Mutating a nanobody against a MurR/RpiR family regulator

Our target is a MurR/RpiR family transcriptional regulator from Mesorhizobium, possibly a single domain of it: MANVELLAARPVSQRPMPARNGRPTPPPTLVAALASGPKLVAKHPALGDFLRSRWADAAFMTATGMAEATGLPTTTLIRLLAALGYPNFRSFRDTVRAQLRST

Our binder starts as this nanobody, numbered sequentially along its chain: EVQLVESGGGLVQPGRSLTLSCAASGFISEFNGFGWYRQAPGKQRELVAAISLVLTYYADSVKGRFTISRDNAKNSIYLQMNSLRPEDTALYYCARVFSFEDDDASVWGQGTQVTVSS

Computed backbone of the complex, before any changes:
Amino acid sequence: MANVELLAARPVSQRPMPARNGRPTPPPTLVAALASGPKLVAKHPALGDFLRSRWADAAFMTATGMAEATGLPTTTLIRLLAALGYPNFRSFRDTVRAQLRST
Amino acid sequence: EVQLVESGGGLVQPGRSLTLSCAASGFISEFNGFGWYRQAPGKQRELVAAISLVLTYYADSVKGRFTISRDNAKNSIYLQMNSLRPEDTALYYCARVFSFEDDDASVWGQGTQVTVSS
Repeated sequence: MANVELLAARPVSQRPMPARNGRPTPPPTLVAALASGPKLVAKHPALGDFLRSRWADAAFMTATGMAEATGLPTTTLIRLLAALGYPNFRSFRDTVRAQLRST
Repeated sequence: EVQLVESGGGLVQPGRSLTLSCAASGFISEFNGFGWYRQAPGKQRELVAAISLVLTYYADSVKGRFTISRDNAKNSIYLQMNSLRPEDTALYYCARVFSFEDDDASVWGQGTQVTVSS
């Protein structure tokens, strides 16, 4: 049984990020990965949107949860993250968690 | 740095409700997670509820009875505790969390005591 639930009253992908002090800085490796793989990100727009504006949510997700949020099969998500330089979901999530701890 | 201050604890009868508040001061981001932990005498501290921007977590022991919420305008996090039971008796702490895993927290408040007894 999942102990993690989406907040029903908060649409996620449609909201602009808060200004200045409310927006966390993304991990530098994620910034680099997005810059070096624009074709791969453009081919998967929901993943691209997630990585640009919702990456912090991954700290609190499972691989299945992020796959659902991005409309991808879990195996596809894992392969795409590997192509972006994250060998597995845990590697990506640990990077996100470390970035949040540093802010 | 952020500081967290809990309030709202007290003595209540079984079956009643109580709302805990956690006021945050200093710099916070709405993308930061926050959680409520509790520690009963002689037991290990456990995460009972947590909230990120778009997700919530509840321990099995409180699911359906407790509701965590967040008011970013007031920099406050709340725990609504309904249908309280004697086993909910504990010192309740608010903390900044970096995941919904049990030991992934920092910036602890002082705690507020909740006692559920007839």

Every structure and outcome here is a model's prediction, with nothing measured by experiment.

We begin by mutating binder arginine 96 to alanine in CDR3, where the arginine only grazes target Leu100 and Thr103. This is predicted to diminish binding. No reliable pose emerges, so the arginine may matter more than its faint contacts suggest. The starting design remains our reference, the best so far, on which each round builds.

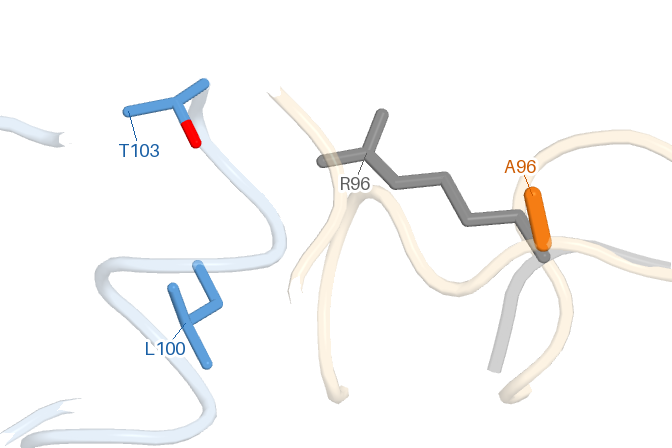
Arginine 96 to alanine is overlaid on the earlier pose, with the old side chain gray, the new one orange, and target Leu100 and Thr103 blue. Throughout, dashed lines are the polar contacts of just the one model drawn; only those that persist from model to model count as bonds in the text.

Round two changes serine 52 to tyrosine and valine 54 to aspartate in CDR2. The serine rests on target Phe60, while the valine lies against target Leu6 and Asp57 and pairs backbones with Leu7. Predicted binding diminishes, and we discard both. The variant cannot be placed confidently. Crowding at Phe60 or repulsion from Asp57 could be responsible.

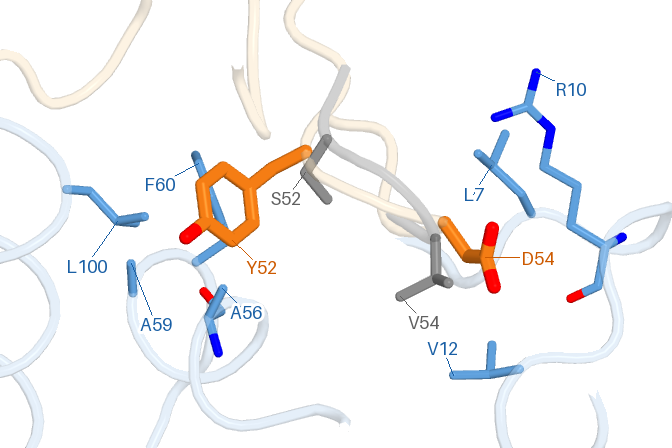
Serine 52 to tyrosine and valine 54 to aspartate are overlaid on the earlier pose near target Leu7 and Phe60.

Next comes leucine 53 to glutamate, where the leucine brushes target Leu7 and Asp57. The mutation is predicted to boost binding and becomes the reference. The glutamate itself makes little contact, but binder Glu30 and Asn32 now reach target Gly22 and Phe60, while binder Phe31 and Val54 release target Pro24 and Leu6. A polar residue may suit this loosely packed spot.

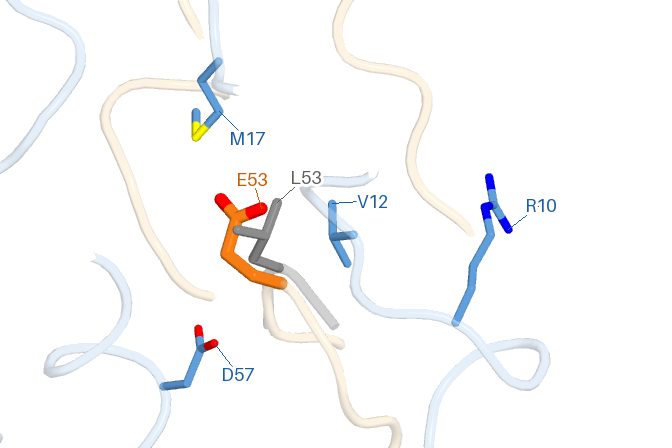
Leucine 53 to glutamate appears with target Arg10, Val12, Met17 and Asp57.

In CDR1 we change asparagine 32 to tyrosine, replacing a residue that touches target Phe60 and Leu100. We leave this one behind, because it is predicted to diminish binding. The tyrosine keeps Leu100 and hydrogen bonds to target Thr103 but loses Phe60, and binder Glu30 leaves target Gly22. The ring may be too large to sit as asparagine does.

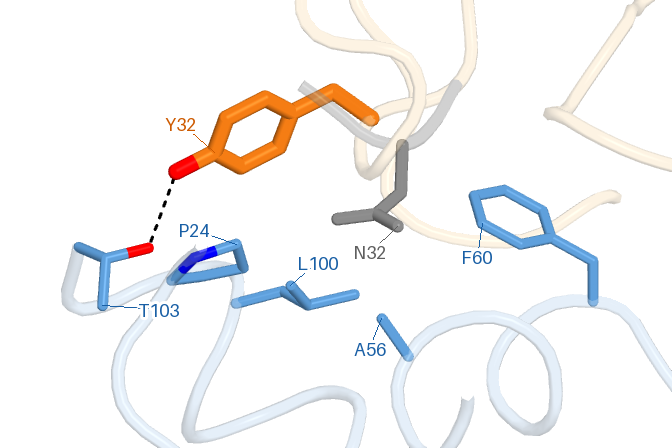
Asparagine 32 to tyrosine is shown among target Phe60, Leu100 and Thr103.

Round five combines phenylalanine 31 to leucine with glutamate 53 to glutamine. By now the phenylalanine has no stable partner, and the glutamate skims target Leu7 and Asp57. Together they are predicted to boost binding, so both carry forward. Binder Leu31 settles against target Pro24 and Ala56, while Gln53 stays peripheral. Binder Phe27 replaces Glu30 on target Gly22, and binder Asn32 loses target Phe60. Leucine may fit more snugly, though we cannot credit either mutation alone.

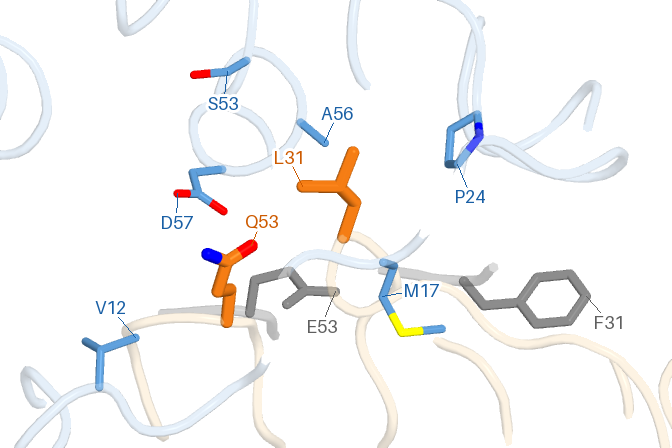
Phenylalanine 31 to leucine and glutamate 53 to glutamine appear with target Pro24, Ala56 and Asp57.

What about leucine 55 to histidine? This leucine nestles among target Val4, Leu6, Phe60 and Met61. Binding is predicted to diminish, and leucine stays. The pose shifts, histidine retains only Met61, and the binder loses contacts with target Leu7 and Gly22. A polar ring probably suits this greasy patch poorly.

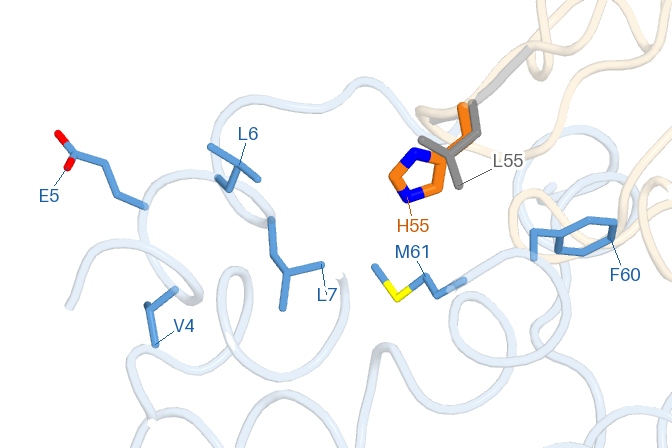
Leucine 55 to histidine is drawn with target Val4, Leu6, Phe60 and Met61.

Now we mutate phenylalanine 27 to glycine and leucine 31 to glycine. The former touches target Gly22 and Arg23, the latter target Pro24 and Ala56. Predicted binding is essentially unchanged, and the reference stands. The glycines make little or no contact, while the backbone of binder Gln53 gains a hydrogen bond to target Arg10. Either that compensates, or these CDR1 side chains contribute little.

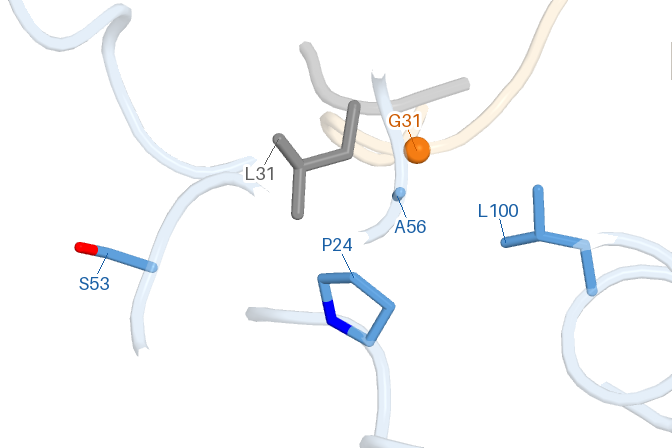
Leucine 31 to glycine is shown near target Pro24 and Ala56.

Round eight takes threonine 56 to asparagine. The threonine shares a backbone hydrogen bond with target Glu5 and leans on target Leu7. The swap is predicted to diminish binding and is dropped. In the shifted pose, asparagine has no lasting contact, and its neighbours let go of target Val4 and Leu7. Threonine's branched side chain may favor the extended shape that backbone pairing needs.

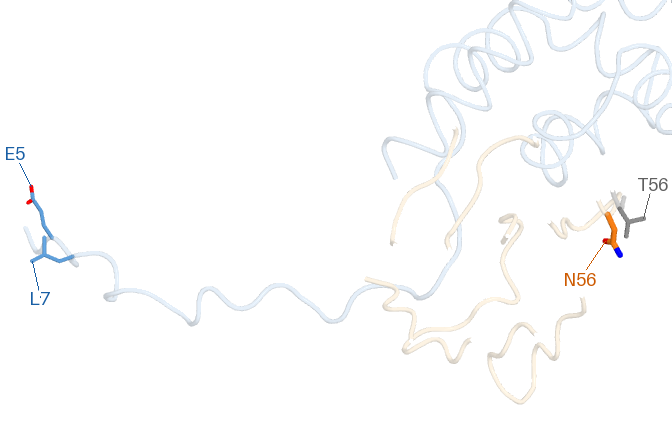
Threonine 56 to asparagine appears beside target Glu5 and Leu7.

We turn to valine 54 to arginine. The valine pairs backbones with target Leu7 and touches target Asp57. This mutation is predicted to boost binding, giving us a new reference. The pose shifts away from target Val4, Leu6 and Leu7. Binder Arg54 lies against the target's own Arg54, despite their like charges, and its backbone hydrogen bonds to target Asp57, as does binder Ser52. Binder Leu31 and Asn32 gain target Trp55 and Pro24. The benefit seems to come from this reseating, since the arginine forms no salt bridge.

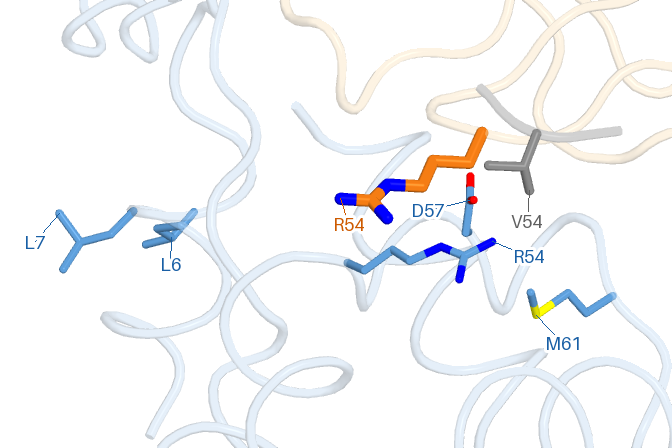
Valine 54 to arginine is shown with target Leu7, Arg54 and Asp57.

Round ten pairs leucine 55 to arginine with valine 97 to tyrosine. Both old residues press on target Phe60, and the leucine also meets target Asp57 and Met61. Predicted binding diminishes sharply, so neither is kept. With no trustworthy pose, we can only suspect that charge or bulk disrupts the packing around Phe60.

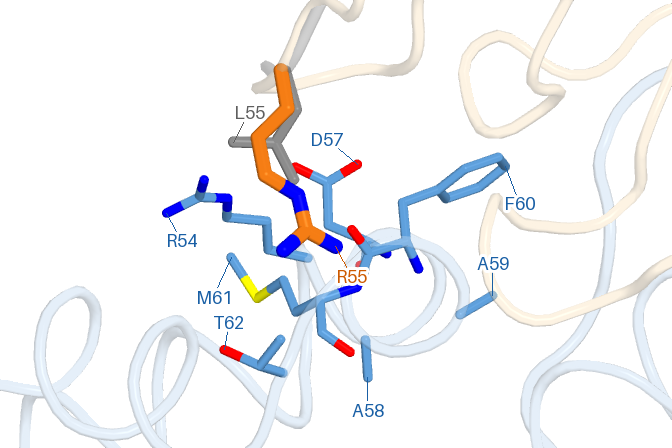
Leucine 55 to arginine is overlaid on the earlier pose near target Asp57, Phe60 and Met61.

Now consider glutamine 53 to tyrosine. In the current pose, glutamine hydrogen bonds to the backbone of target Ser53, lies against target Arg54, and bonds through its own backbone to target Asp57. Tyrosine is predicted to diminish binding greatly, and we keep glutamine. The ring touches target Arg54 and Asp57 without those hydrogen bonds, while binder Asn32 and Leu55 lose target Pro24 and Asp57. Packing apparently cannot replace the polar links.

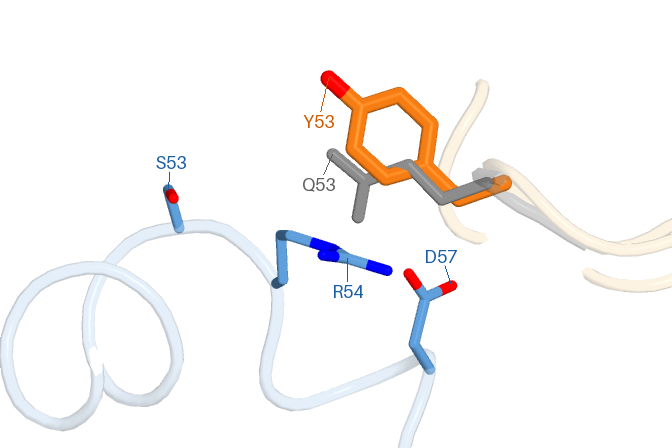
Glutamine 53 to tyrosine appears with target Ser53, Arg54 and Asp57.

Round twelve changes tyrosine 57 to tryptophan and tyrosine 58 to serine. Neither tyrosine now touches the target consistently. The pair is predicted to boost binding and joins the reference. The new residues find no steady partners either, so the contacts do not explain the gain.

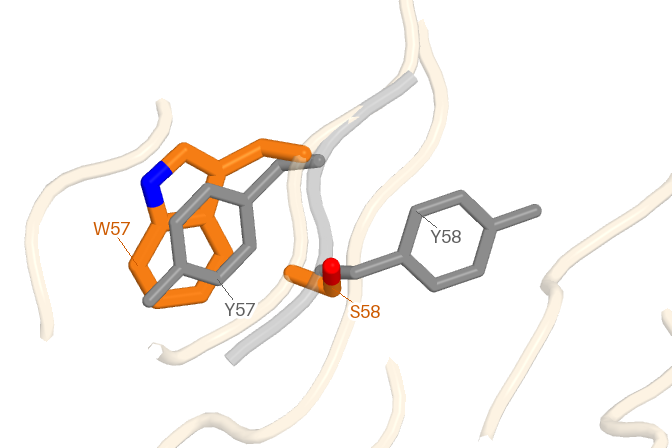
Tyrosine 57 to tryptophan and tyrosine 58 to serine are shown with no target residue near enough to draw.

Back in CDR3, we try serine 99 to aspartate, where the serine rests against target Arg97. This is predicted to diminish binding severely, so serine stays. The binder adopts a different pose, with aspartate hardly reaching Arg97. Opposite charges can attract, but this acid may be poorly placed, or repelled by the binder's own acidic residues nearby.

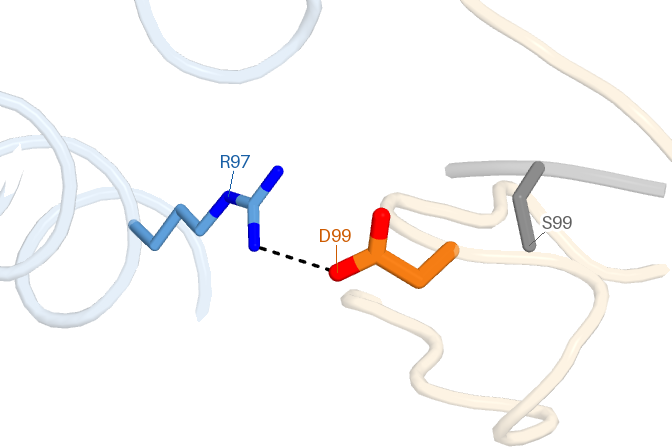
Serine 99 to aspartate is shown by target Arg97, with the old binder overlaid on the new pose.

Round fourteen brings arginine 96 to serine and phenylalanine 98 to tyrosine. The arginine now hydrogen bonds to the backbone of target Leu100 and Thr103, and the phenylalanine lies on target Leu100 and Arg101. Modelled binding diminishes steeply, and we reject the pair. No dependable pose remains. Serine is probably too short for those bonds, although tyrosine's hydroxyl could also interfere.

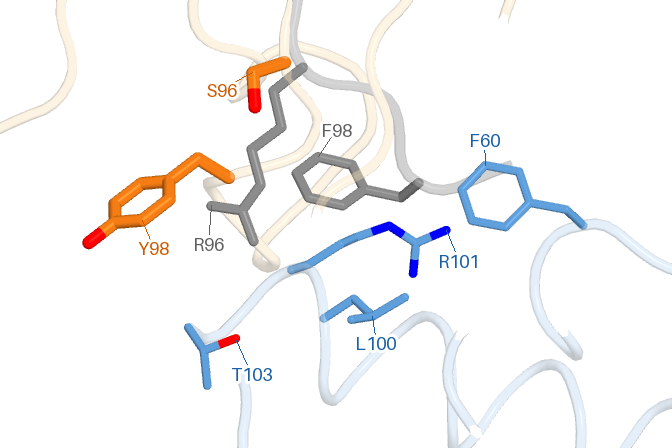
Arginine 96 to serine and phenylalanine 98 to tyrosine are overlaid on the earlier pose near target Leu100, Arg101 and Thr103.

We return to CDR2 with glutamine 53 to isoleucine. The glutamine still hydrogen bonds to target Ser53 and Asp57 and rests on target Arg54. The mutation is predicted to diminish binding drastically, so the reference holds. Isoleucine touches Asp57 and keeps the backbone bond to it, but loses Ser53. The pose slides back toward target Val4 and Leu7, while binder Arg54 and Ser99 release target Asp57 and Arg97. As with tyrosine, this suggests that glutamine's side-chain hydrogen bond helps anchor the loop.

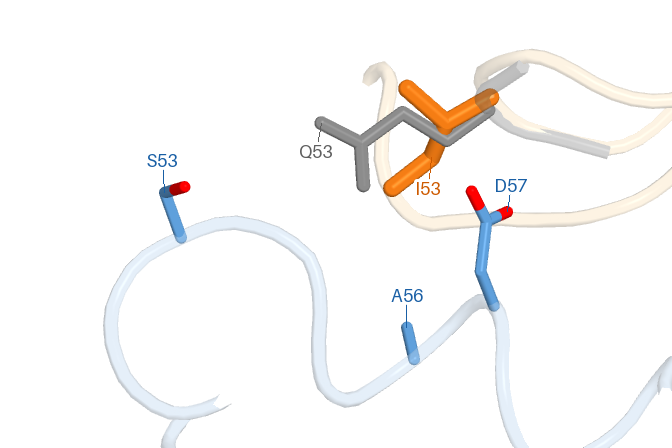
Glutamine 53 to isoleucine is shown near target Ser53, Ala56 and Asp57, with the old binder overlaid on the new pose.

Next we combine leucine 55 to arginine with phenylalanine 98 to tyrosine. The leucine covers target Asp57, Phe60 and Met61, and the phenylalanine target Leu100 and Arg101. The combination is predicted to diminish binding by a wide margin and is set aside. It yields no convincing pose. Both mutations add polarity at hydrophobic contacts, a plausible cause, but neither is tested alone.

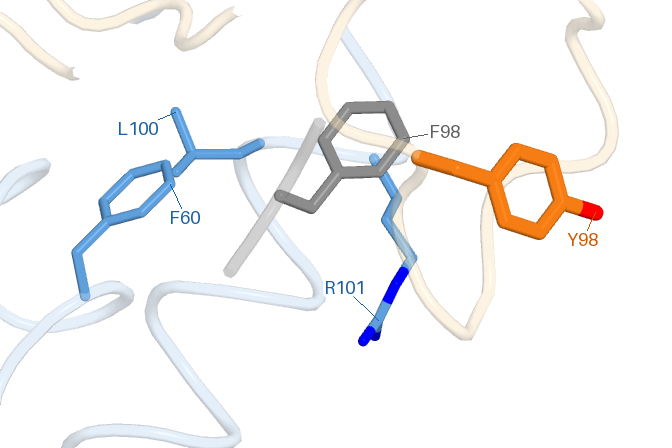
Phenylalanine 98 to tyrosine is overlaid on the earlier pose beside target Phe60, Leu100 and Arg101.

The best design overall comes from round twelve and is predicted to bind far better than the start, with a confidently modelled interface. It carries phenylalanine 31 to leucine, leucine 53 to glutamine, valine 54 to arginine, tyrosine 57 to tryptophan and tyrosine 58 to serine.

Here is its sequence: EVQLVESGGGLVQPGRSLTLSCAASGFISELNGFGWYRQAPGKQRELVAAISQRLTWSADSVKGRFTISRDNAKNSIYLQMNSLRPEDTALYYCARVFSFEDDDASVWGQGTQVTVSS

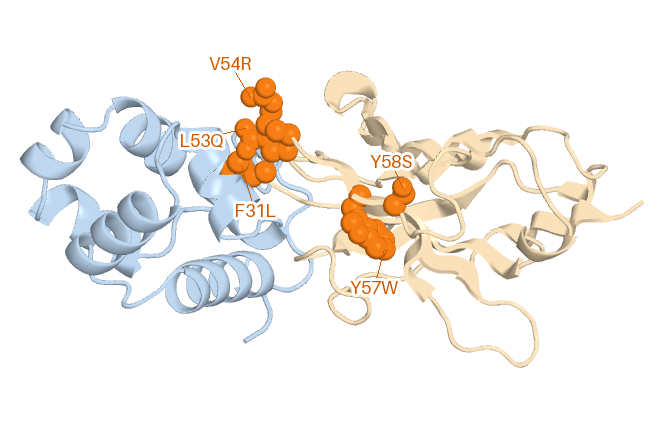
The whole final complex shows the target in pale blue and the binder in pale orange, with side chains that differ from the start as orange spheres.

So what does this target want? The predictions favor hydrophobic cover for target Phe60, Met61 and Leu100, supplied by binder Leu55, Val97, Phe98 and Phe100. Beside that, they favor hydrogen bonds to target Ser53 and Asp57, from a CDR2 with a small serine at 52, glutamine at 53 and arginine at 54. In CDR3, the long Arg96 reaches the target backbone, the small, neutral Ser99 fits against target Arg97, and binder Glu101 and Asp104, never mutated here, form salt bridges with target Arg97 and Arg101. The side chains at binder positions 27 and 31 appear more dispensable.

On the binder, the predictions argue against polar or charged residues at 55, a bulky ring at 32, a short side chain at 96, an acid at 99, and replacing the glutamine at 53 with a residue that gives up its hydrogen bond.